The target is a transcriptional regulator with an XRE-family HTH domain.

Target sequence: MTPLGERIRELRRERGVSQKDMAASIGVSAAYLSALEHGHRGVPTWAMIQKIIGYFNVIWDDAEELQKLAEGSHPRVVVDTAGLSAAATELANLMAEAIDELNDAELSALNAQVREAIARKKRR

Starting binder, a nanobody, with each chain numbered sequentially as shown: EVQLVESGGGLVQAGESLRLSCAASGSIGSYLFMGWYRQPPGKQREGVAAITNNGYRGYAESVKGRFAISKANAKNTVYLQMNSLRPEDTAVYYCKVLDQGGSYWGQGTQVTVSS

Backbone model:
Amino acid sequence: MTPLGERIRELRRERGVSQKDMAASIGVSAAYLSALEHGHRGVPTWAMIQKIIGYFNVIWDDAEELQKLAEGSHPRVVVDTAGLSAAATELANLMAEAIDELNDAELSALNAQVREAIARKKRR
Amino acid sequence: EVQLVESGGGLVQAGESLRLSCAASGSIGSYLFMGWYRQPPGKQREGVAAITNNGYRGYAESVKGRFAISKANAKNTVYLQMNSLRPEDTAVYYCKVLDQGGSYWGQGTQVTVSS
Repeated sequence: MTPLGERIRELRRERGVSQKDMAASIGVSAAYLSALEHGHRGVPTWAMIQKIIGYFNVIWDDAEELQKLAEGSHPRVVVDTAGLSAAATELANLMAEAIDELNDAELSALNAQVREAIARKKRR
Repeated sequence: EVQLVESGGGLVQAGESLRLSCAASGSIGSYLFMGWYRQPPGKQREGVAAITNNGYRGYAESVKGRFAISKANAKNTVYLQMNSLRPEDTAVYYCKVLDQGGSYWGQGTQVTVSS
């Protein structure tokens, strides 16, 4: 399950549009759109993100939310721990080494822990 | 990196018109929307008008029928035509682009409408 896929599904349902009709409009198969909404597809290209967002005619807050969700879906990231603690460096290297060996359930649990830690810092 | 250059603000009387322009540097069709926000004195910044990559135009309810957003072909330049201006339209108007890298803002241009 991806946050982007969930948000796309919510937007589609709010407008009363079937997956089939939306898929036809943006030029993808219904199977692709279903898989994307349920988090079974990889990260869409930015061009595809633009087609999806343009289909919904969203601006302002809704568009910003989708941009942020798409940004978090970049397939290649660099974590520079120079000047950070030894624990930060260890975590980054463990993730780089192990990320393709973890299953989706394990990855989701780790993501949840990171998100909760971030949320606690912002409440201060 | 996107830089935004705004022009067209000024002082006018109620009922008159102004046209704002915003040119985006490096303008390629990778954005989600371009548009205008405004910040009235003592109030929060609010959306005014936006145009999406595919040409959809959205407006704040308070300006529908009076303001029109447009985009120049082959350029990432947007215009805001402001007709029938009212004192409550007085604000700093900001151009914004939302693209893959996030939000980019202009420096703002003052629009003042006297009664």

Every structure here is modelled, and every change in binding is a computed prediction, not a measurement.

## Trial 1: L98I

Say whether L98I hurts or helps the binder's binding to the target. It hurts, and the predicted loss is large. The starting nanobody stays the working design.

L98 sits in CDR3, where it packs against A63, E64 and Q67 of the target. For I98 the model settles on no reliable placement, so we can't say which contacts survive. Leucine and isoleucine match in size and greasiness and differ in shape, so shape may be what matters here.

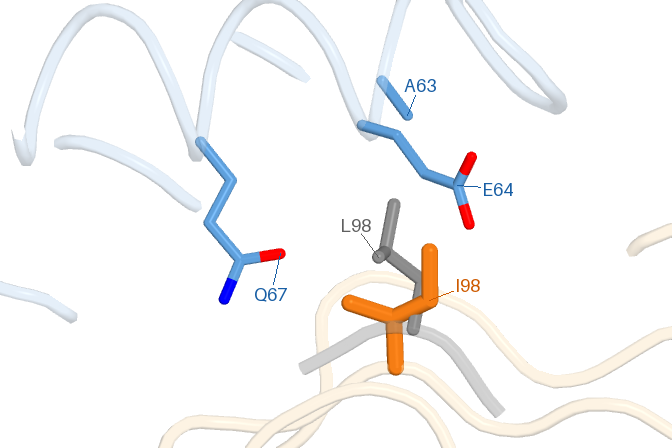
L98I in close-up, with the old side chain in gray, the new one in orange, and the target's A63, E64 and Q67 in blue. Only one of the repeated predictions is pictured each time, with dashes for its possible hydrogen bonds; only those that persist from model to model count as bonds in the text.

## Trial 2: Y56F, Y59W and L98V

If we make Y56F, Y59W and L98V together, do we lose affinity? Yes, predicted affinity falls, and the working design stays as it was.

Y56 and Y59 are in CDR2, L98 in CDR3. Beforehand, Y56 packs on the target's N57, L98 covers A63, E64 and Q67, and Y59 has no lasting contact. None of the three replacements gets a trustworthy placement, so the contacts can't explain the drop or divide the blame. V98 is smaller than leucine and may fill the spot less well, but that is only an inference.

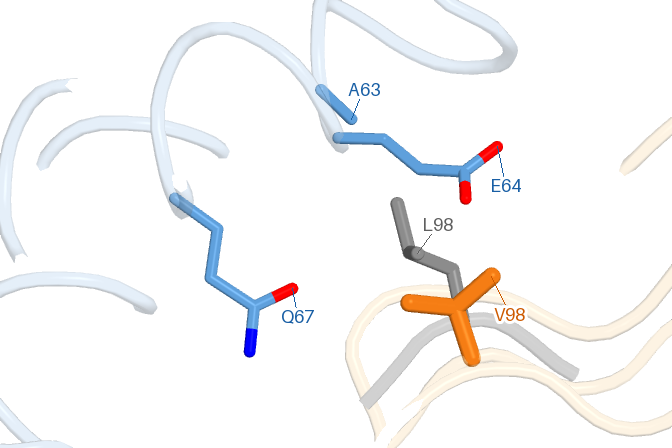
L98V in close-up, beside the target's A63, E64 and Q67.

## Trial 3: N53F, G58D and Q100P

True or false: N53F, G58D and Q100P together would boost the binder's affinity for the target. True, affinity is predicted to go up, and all three edits are carried forward.

In CDR2, N53 only grazes the target's Q50, while F53 packs on Q50 and G54. G58, also in CDR2, makes slight contact with I59 and W60; D58 packs on both and hydrogen-bonds to W60. In CDR3, P100 keeps what Q100 had: packing on W46 and a hydrogen bond from its own backbone to Q67. The new contacts at 53 and 58 probably help, though the trial can't rank the three edits.

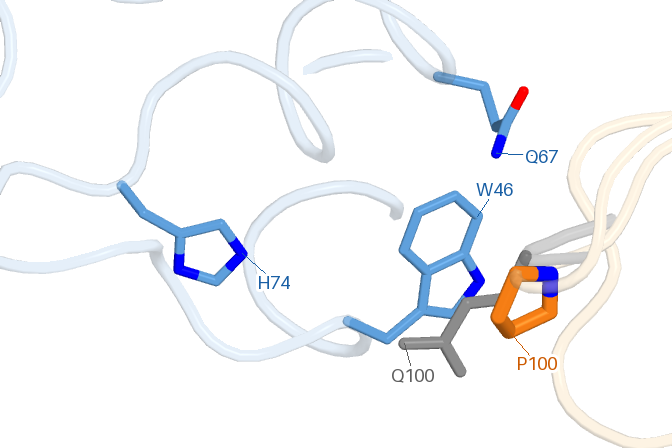
Q100P in close-up, near the target's W46, Q67 and H74.

## Trial 4: T52S

Should I expect T52S to boost binding? No, expect a decline, by this prediction. The working design keeps T52.

T52 lies in CDR2 and packs on the target's I59. S52 scarcely reaches it, and the binder's D58 loses its packing on I59 too. Serine is threonine without a methyl group, so the likely reason is a little less greasy surface against a greasy isoleucine.

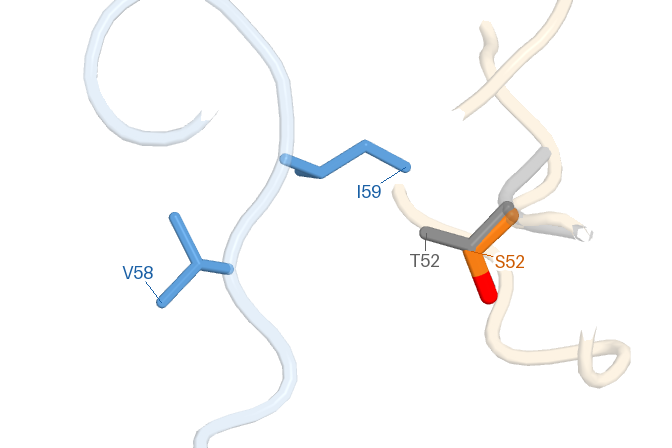
T52S in close-up, facing the target's V58 and I59.

## Trial 5: Y31L and F53L

Say whether Y31L and F53L, made together, hurt or help binding. They hurt, by a wide predicted margin, and neither is kept.

Y31, in CDR1, bonds through its backbone to the target's Q50. F53, in CDR2, packs on Q50 and G54. The model places neither leucine dependably, so the new contacts are unknown. Both edits remove an aromatic ring, which may be the cost, but the trial can't say which ring matters more.

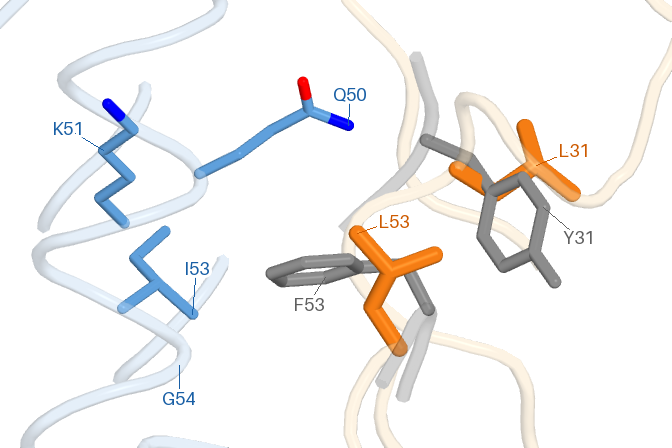
Y31L and F53L in close-up, around the target's Q50, K51, I53 and G54.

## Trial 6: R57A and D99A

If we make R57A and D99A, do we lose affinity? No, we are predicted to gain it, and both edits join the working design.

R57, in CDR2, has no steady contact with the target, and neither does A57. D99, in CDR3, merely brushes the target's W46 and Q67. With A99 there, that residue's backbone hydrogen-bonds to Q67, taking over from the backbone of P100, and the binder's L32 packs on Q67 again. Perhaps it helps to lose a negative charge that had no partner, but the two edits were never separated.

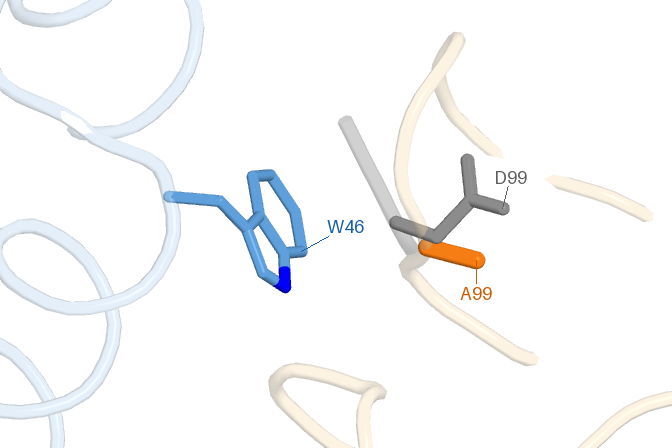
D99A in close-up, beside the target's W46.

## Trial 7: S30A and Y56L

True or false: S30A and Y56L would boost the binder's affinity for the target. False; predicted affinity goes down, and steeply. Both edits are dropped.

S30, in CDR1, lightly touches the target's W46 and Q50, and A30 gains a backbone hydrogen bond to W46. Y56, in CDR2, packs on N57 and I59, but L56 holds only N57. The binder's L32 also lets go of Q67. The smaller, non-aromatic leucine may cover this loop less fully, though S30A can't be cleared of blame.

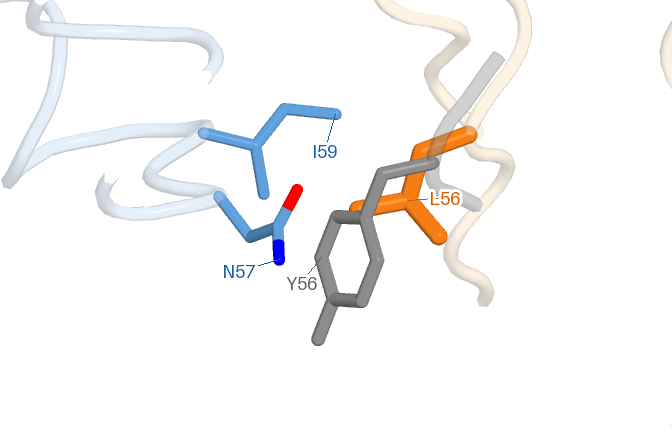
Y56L in close-up, over the target's N57 and I59.

## Trial 8: L98Q

Should I expect L98Q to boost binding? Yes, a boost is likely, according to the prediction, and Q98 enters the working design.

This is the CDR3 position from the first trial. L98 packs on the target's A63, E64 and Q67. Q98 keeps its packing on E64 and adds a hydrogen bond to Q67, while the binder's F33 now packs on E64 as well. Two of the three target residues here are polar, so a polar side chain plausibly suits them better than a greasy one.

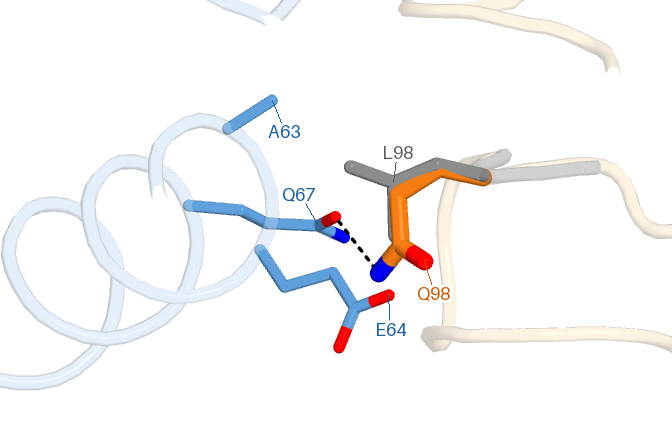
L98Q in close-up, with the target's A63, E64 and Q67.

## Trial 9: Y31F, L32I and F33I

Say whether Y31F, L32I and F33I together hurt or help binding. They hurt badly, the model predicts, and the working design keeps its CDR1.

F31 preserves the backbone hydrogen bond to the target's Q50. L32 packs on W46, I49, Q50, I53 and Q67, whereas I32 loses I49 and Q67. F33 packs on I59, W60, A63 and E64, whereas I33 keeps only I59 and A63. Q98 picks up new contacts with A63, but they don't make up the difference. Isoleucine lacks phenylalanine's flat ring, a likely part of the loss at 33.

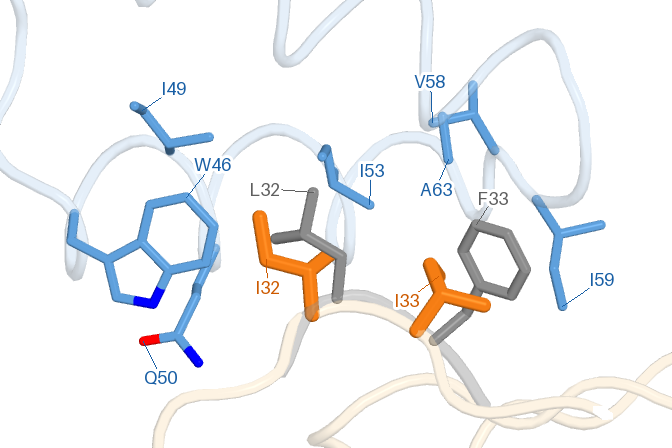
L32I and F33I in close-up, among the target's W46, I49, Q50, I53, V58, I59 and A63.

## Trial 10: A50I

If we make A50I, do we lose affinity? Yes, affinity falls a long way in the prediction, so A50 stays.

A50 is in CDR2 and packs on the target's I59 and W60. I50 packs on the same two residues, so its own contacts don't explain the result. The change shows elsewhere: the backbone of G29 gives up its hydrogen bond to Q50, and F33 loses I59. A bulkier side chain may be pushing its neighbours out of place.

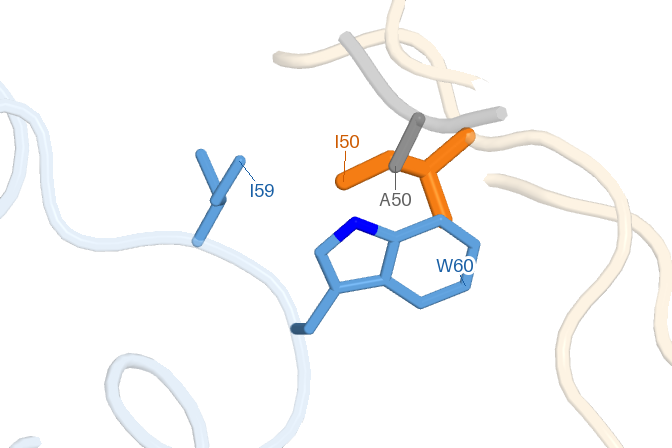
A50I in close-up, against the target's I59 and W60.

## Trial 11: L32M, T52M and G101Q

True or false: L32M, T52M and G101Q would boost the binder's affinity for the target. False; affinity is predicted to go down, and none of the three is adopted.

M52, in CDR2, reaches much more of the target than T52 does, packing on I53, G54, N57, V58 and I59 where T52 has I59 alone. In CDR1, M32 loses L32's packing on Q67. In CDR3, residue 101 only skims the target before and after. F53 also loses I53. The contact changes are mixed and don't settle the cause, but they do show that more contacts needn't mean better predicted binding.

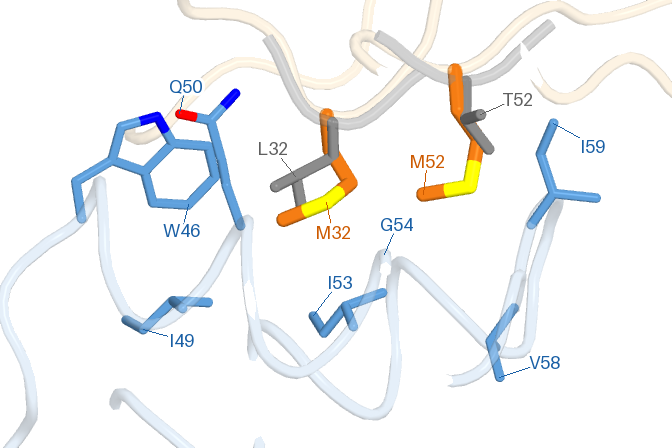
L32M and T52M in close-up, near the target's W46, I49, Q50, I53, G54, V58 and I59.

## Trial 12: G102L and S103K

Should I expect G102L and S103K to boost binding? No, expect a steep decline, if the prediction holds. G102 and S103 remain.

Both residues are in CDR3, where G102 grazes the target's Q67 and S103 grazes E64. Neither L102 nor K103 has a steady contact, so the lysine's positive charge finds no use beside the negative E64. The binder's L32 also loses I49 and Q50, and G29 its backbone bond to Q50. Larger side chains may fit poorly here, but the trial can't say which one does the harm.

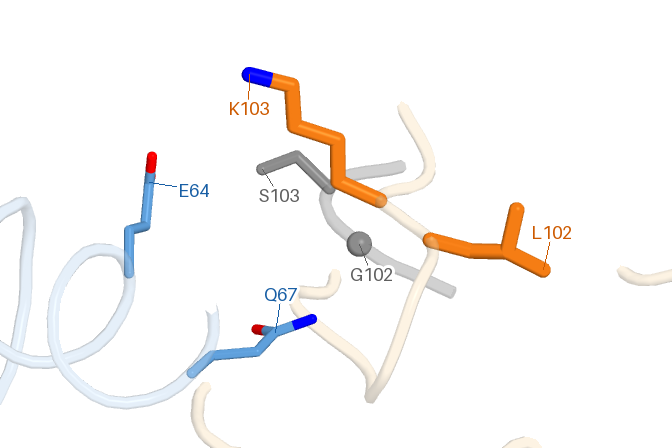
G102L and S103K in close-up, by the target's E64 and Q67.

## Trial 13: L32M and Y56I

Say whether L32M and Y56I hurt or help binding. They hurt, with a large predicted loss, and the working design is unchanged.

M32 again gives up L32's packing on the target's Q67 while holding W46, I49, Q50 and I53. Y56 packs on N57 and I59, and I56 hardly meets either. Losing the tyrosine's broad ring probably matters, though L32M may contribute.

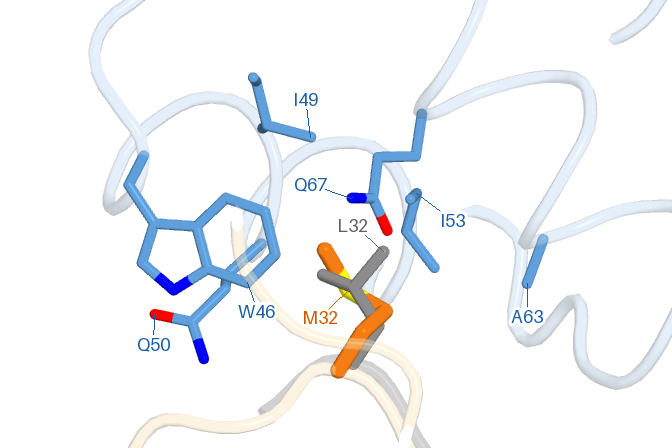
L32M in close-up, among the target's W46, I49, Q50, I53, A63 and Q67.

## Trial 14: F53V

If we make F53V, do we lose affinity? Yes, predicted affinity falls, and F53 stays.

Here the CDR2 position is tested alone. F53 packs on the target's Q50, I53 and G54, while V53 has only a faint touch on Q50. Valine is much smaller and has no ring, so it probably can't cover the same surface.

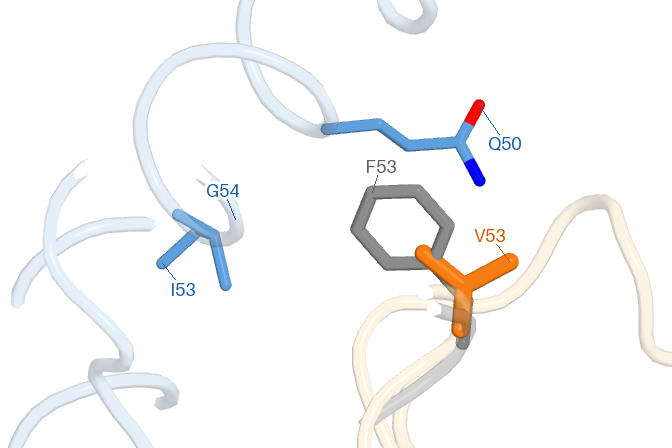
F53V in close-up, above the target's Q50, I53 and G54.

## Trial 15: A50V and F53W

True or false: A50V and F53W would boost the binder's affinity for the target. False; the prediction has affinity dropping sharply, and both edits are left out.

V50 still packs on the target's I59 and W60, as A50 does. W53 gains a side-chain hydrogen bond to the backbone of Q50 but loses I53 and G54. F33 and T52 both come off I59, and D58 stops packing on W60. Extra bulk at one or both positions may disturb the fit, but the pair can't be untangled.

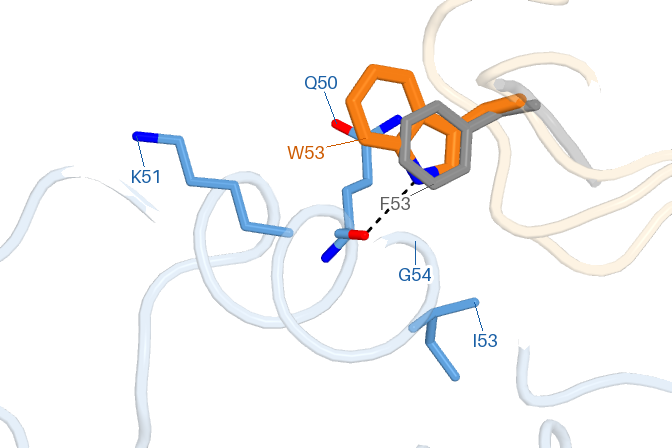
F53W in close-up, near the target's Q50, K51, I53 and G54.

## Trial 16: L32T and G102A

Should I expect L32T and G102A to boost binding? No, a large drop is predicted, and L32 and G102 stay.

T32 keeps packing on the target's I53 and gains a hydrogen bond to Q67, but gives up W46, I49 and Q50. A102 loses G102's light touch on Q67. The backbone bonds from G29 to Q50 and from S30 to W46 vanish too. A small, partly polar threonine is probably a poor cover for this largely greasy patch, though G102A may share the blame.

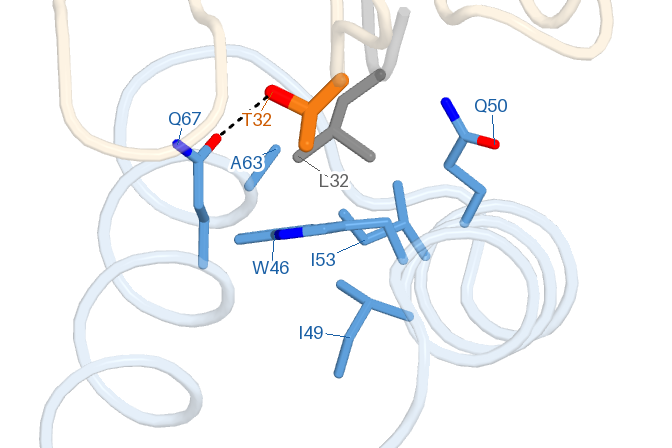
L32T in close-up, among the target's W46, I49, Q50, I53, A63 and Q67.

## Trial 17: K96N and G102T

Say whether K96N and G102T hurt or help binding. They hurt, and the predicted loss is again large, so neither is taken up.

K96, in CDR3, forms a salt bridge with the target's E64. Asparagine carries no charge and can't form one, which likely costs binding. The model offers no dependable placement for N96 or T102, so G102T's share is unknown.

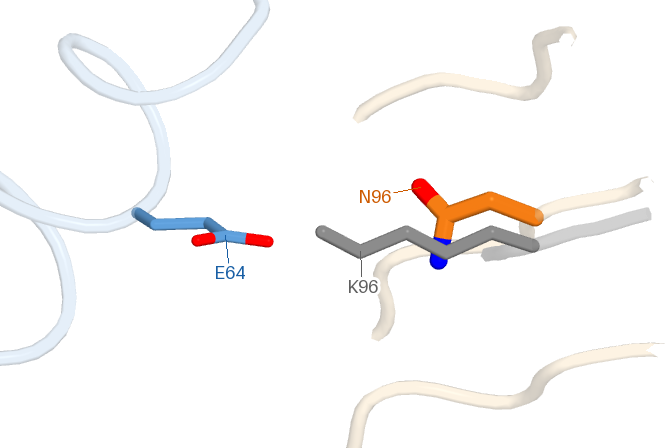
K96N in close-up, facing the target's E64.

## What this target wants from a binder

The best design overall is the one that emerges from the L98Q trial. It carries N53F, R57A, G58D, L98Q, D99A and Q100P, and is predicted to bind far better than the start.

Final design: EVQLVESGGGLVQAGESLRLSCAASGSIGSYLFMGWYRQPPGKQREGVAAITFNGYADYAESVKGRFAISKANAKNTVYLQMNSLRPEDTAVYYCKVQAPGGSYWGQGTQVTVSS

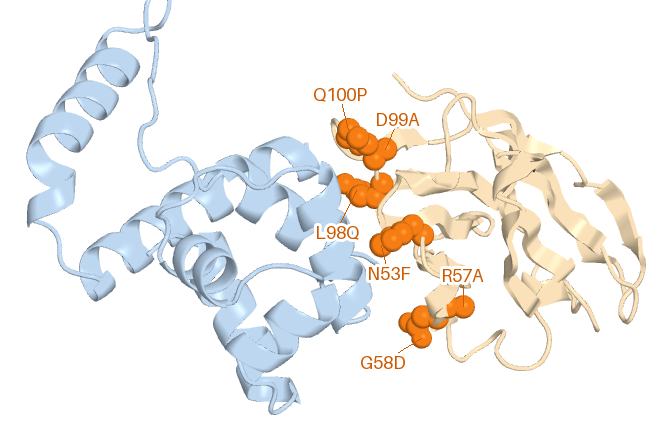
The whole final complex, with the target in pale blue, the binder in pale orange, and the side chains that differ from the start as orange spheres.

What do the predictions favor? On the target's greasy helix surface around W46, I49 and I53, they favor leucine at 32; isoleucine, methionine and threonine all fare worse, though always alongside other edits. At 53 they favor phenylalanine. Valine loses on its own, and leucine and tryptophan lose in company.

Around the loop at N57, I59 and W60, they favor keeping the aromatic residues F33 and Y56, though their replacements were never tested alone. T52 should stay, since even trimming it to serine costs binding. A50 should stay small: isoleucine alone does heavy damage while keeping the same direct contacts. D58 adds a hydrogen bond to W60, but arrived with two other edits.

Near E64 and Q67, they favor a polar glutamine at 98 over leucine, and isoleucine there is much worse than leucine. K96 pairs its positive charge with E64, and the one trial that removes it goes badly, with G102T alongside. G102 is best left alone, since every trial that changes it fares far worse, always with a partner edit.

Avoid, then, bulk at 50, lost rings at 33, 53 and 56, and lost charge at 96. And don't judge an edit by its contact count alone.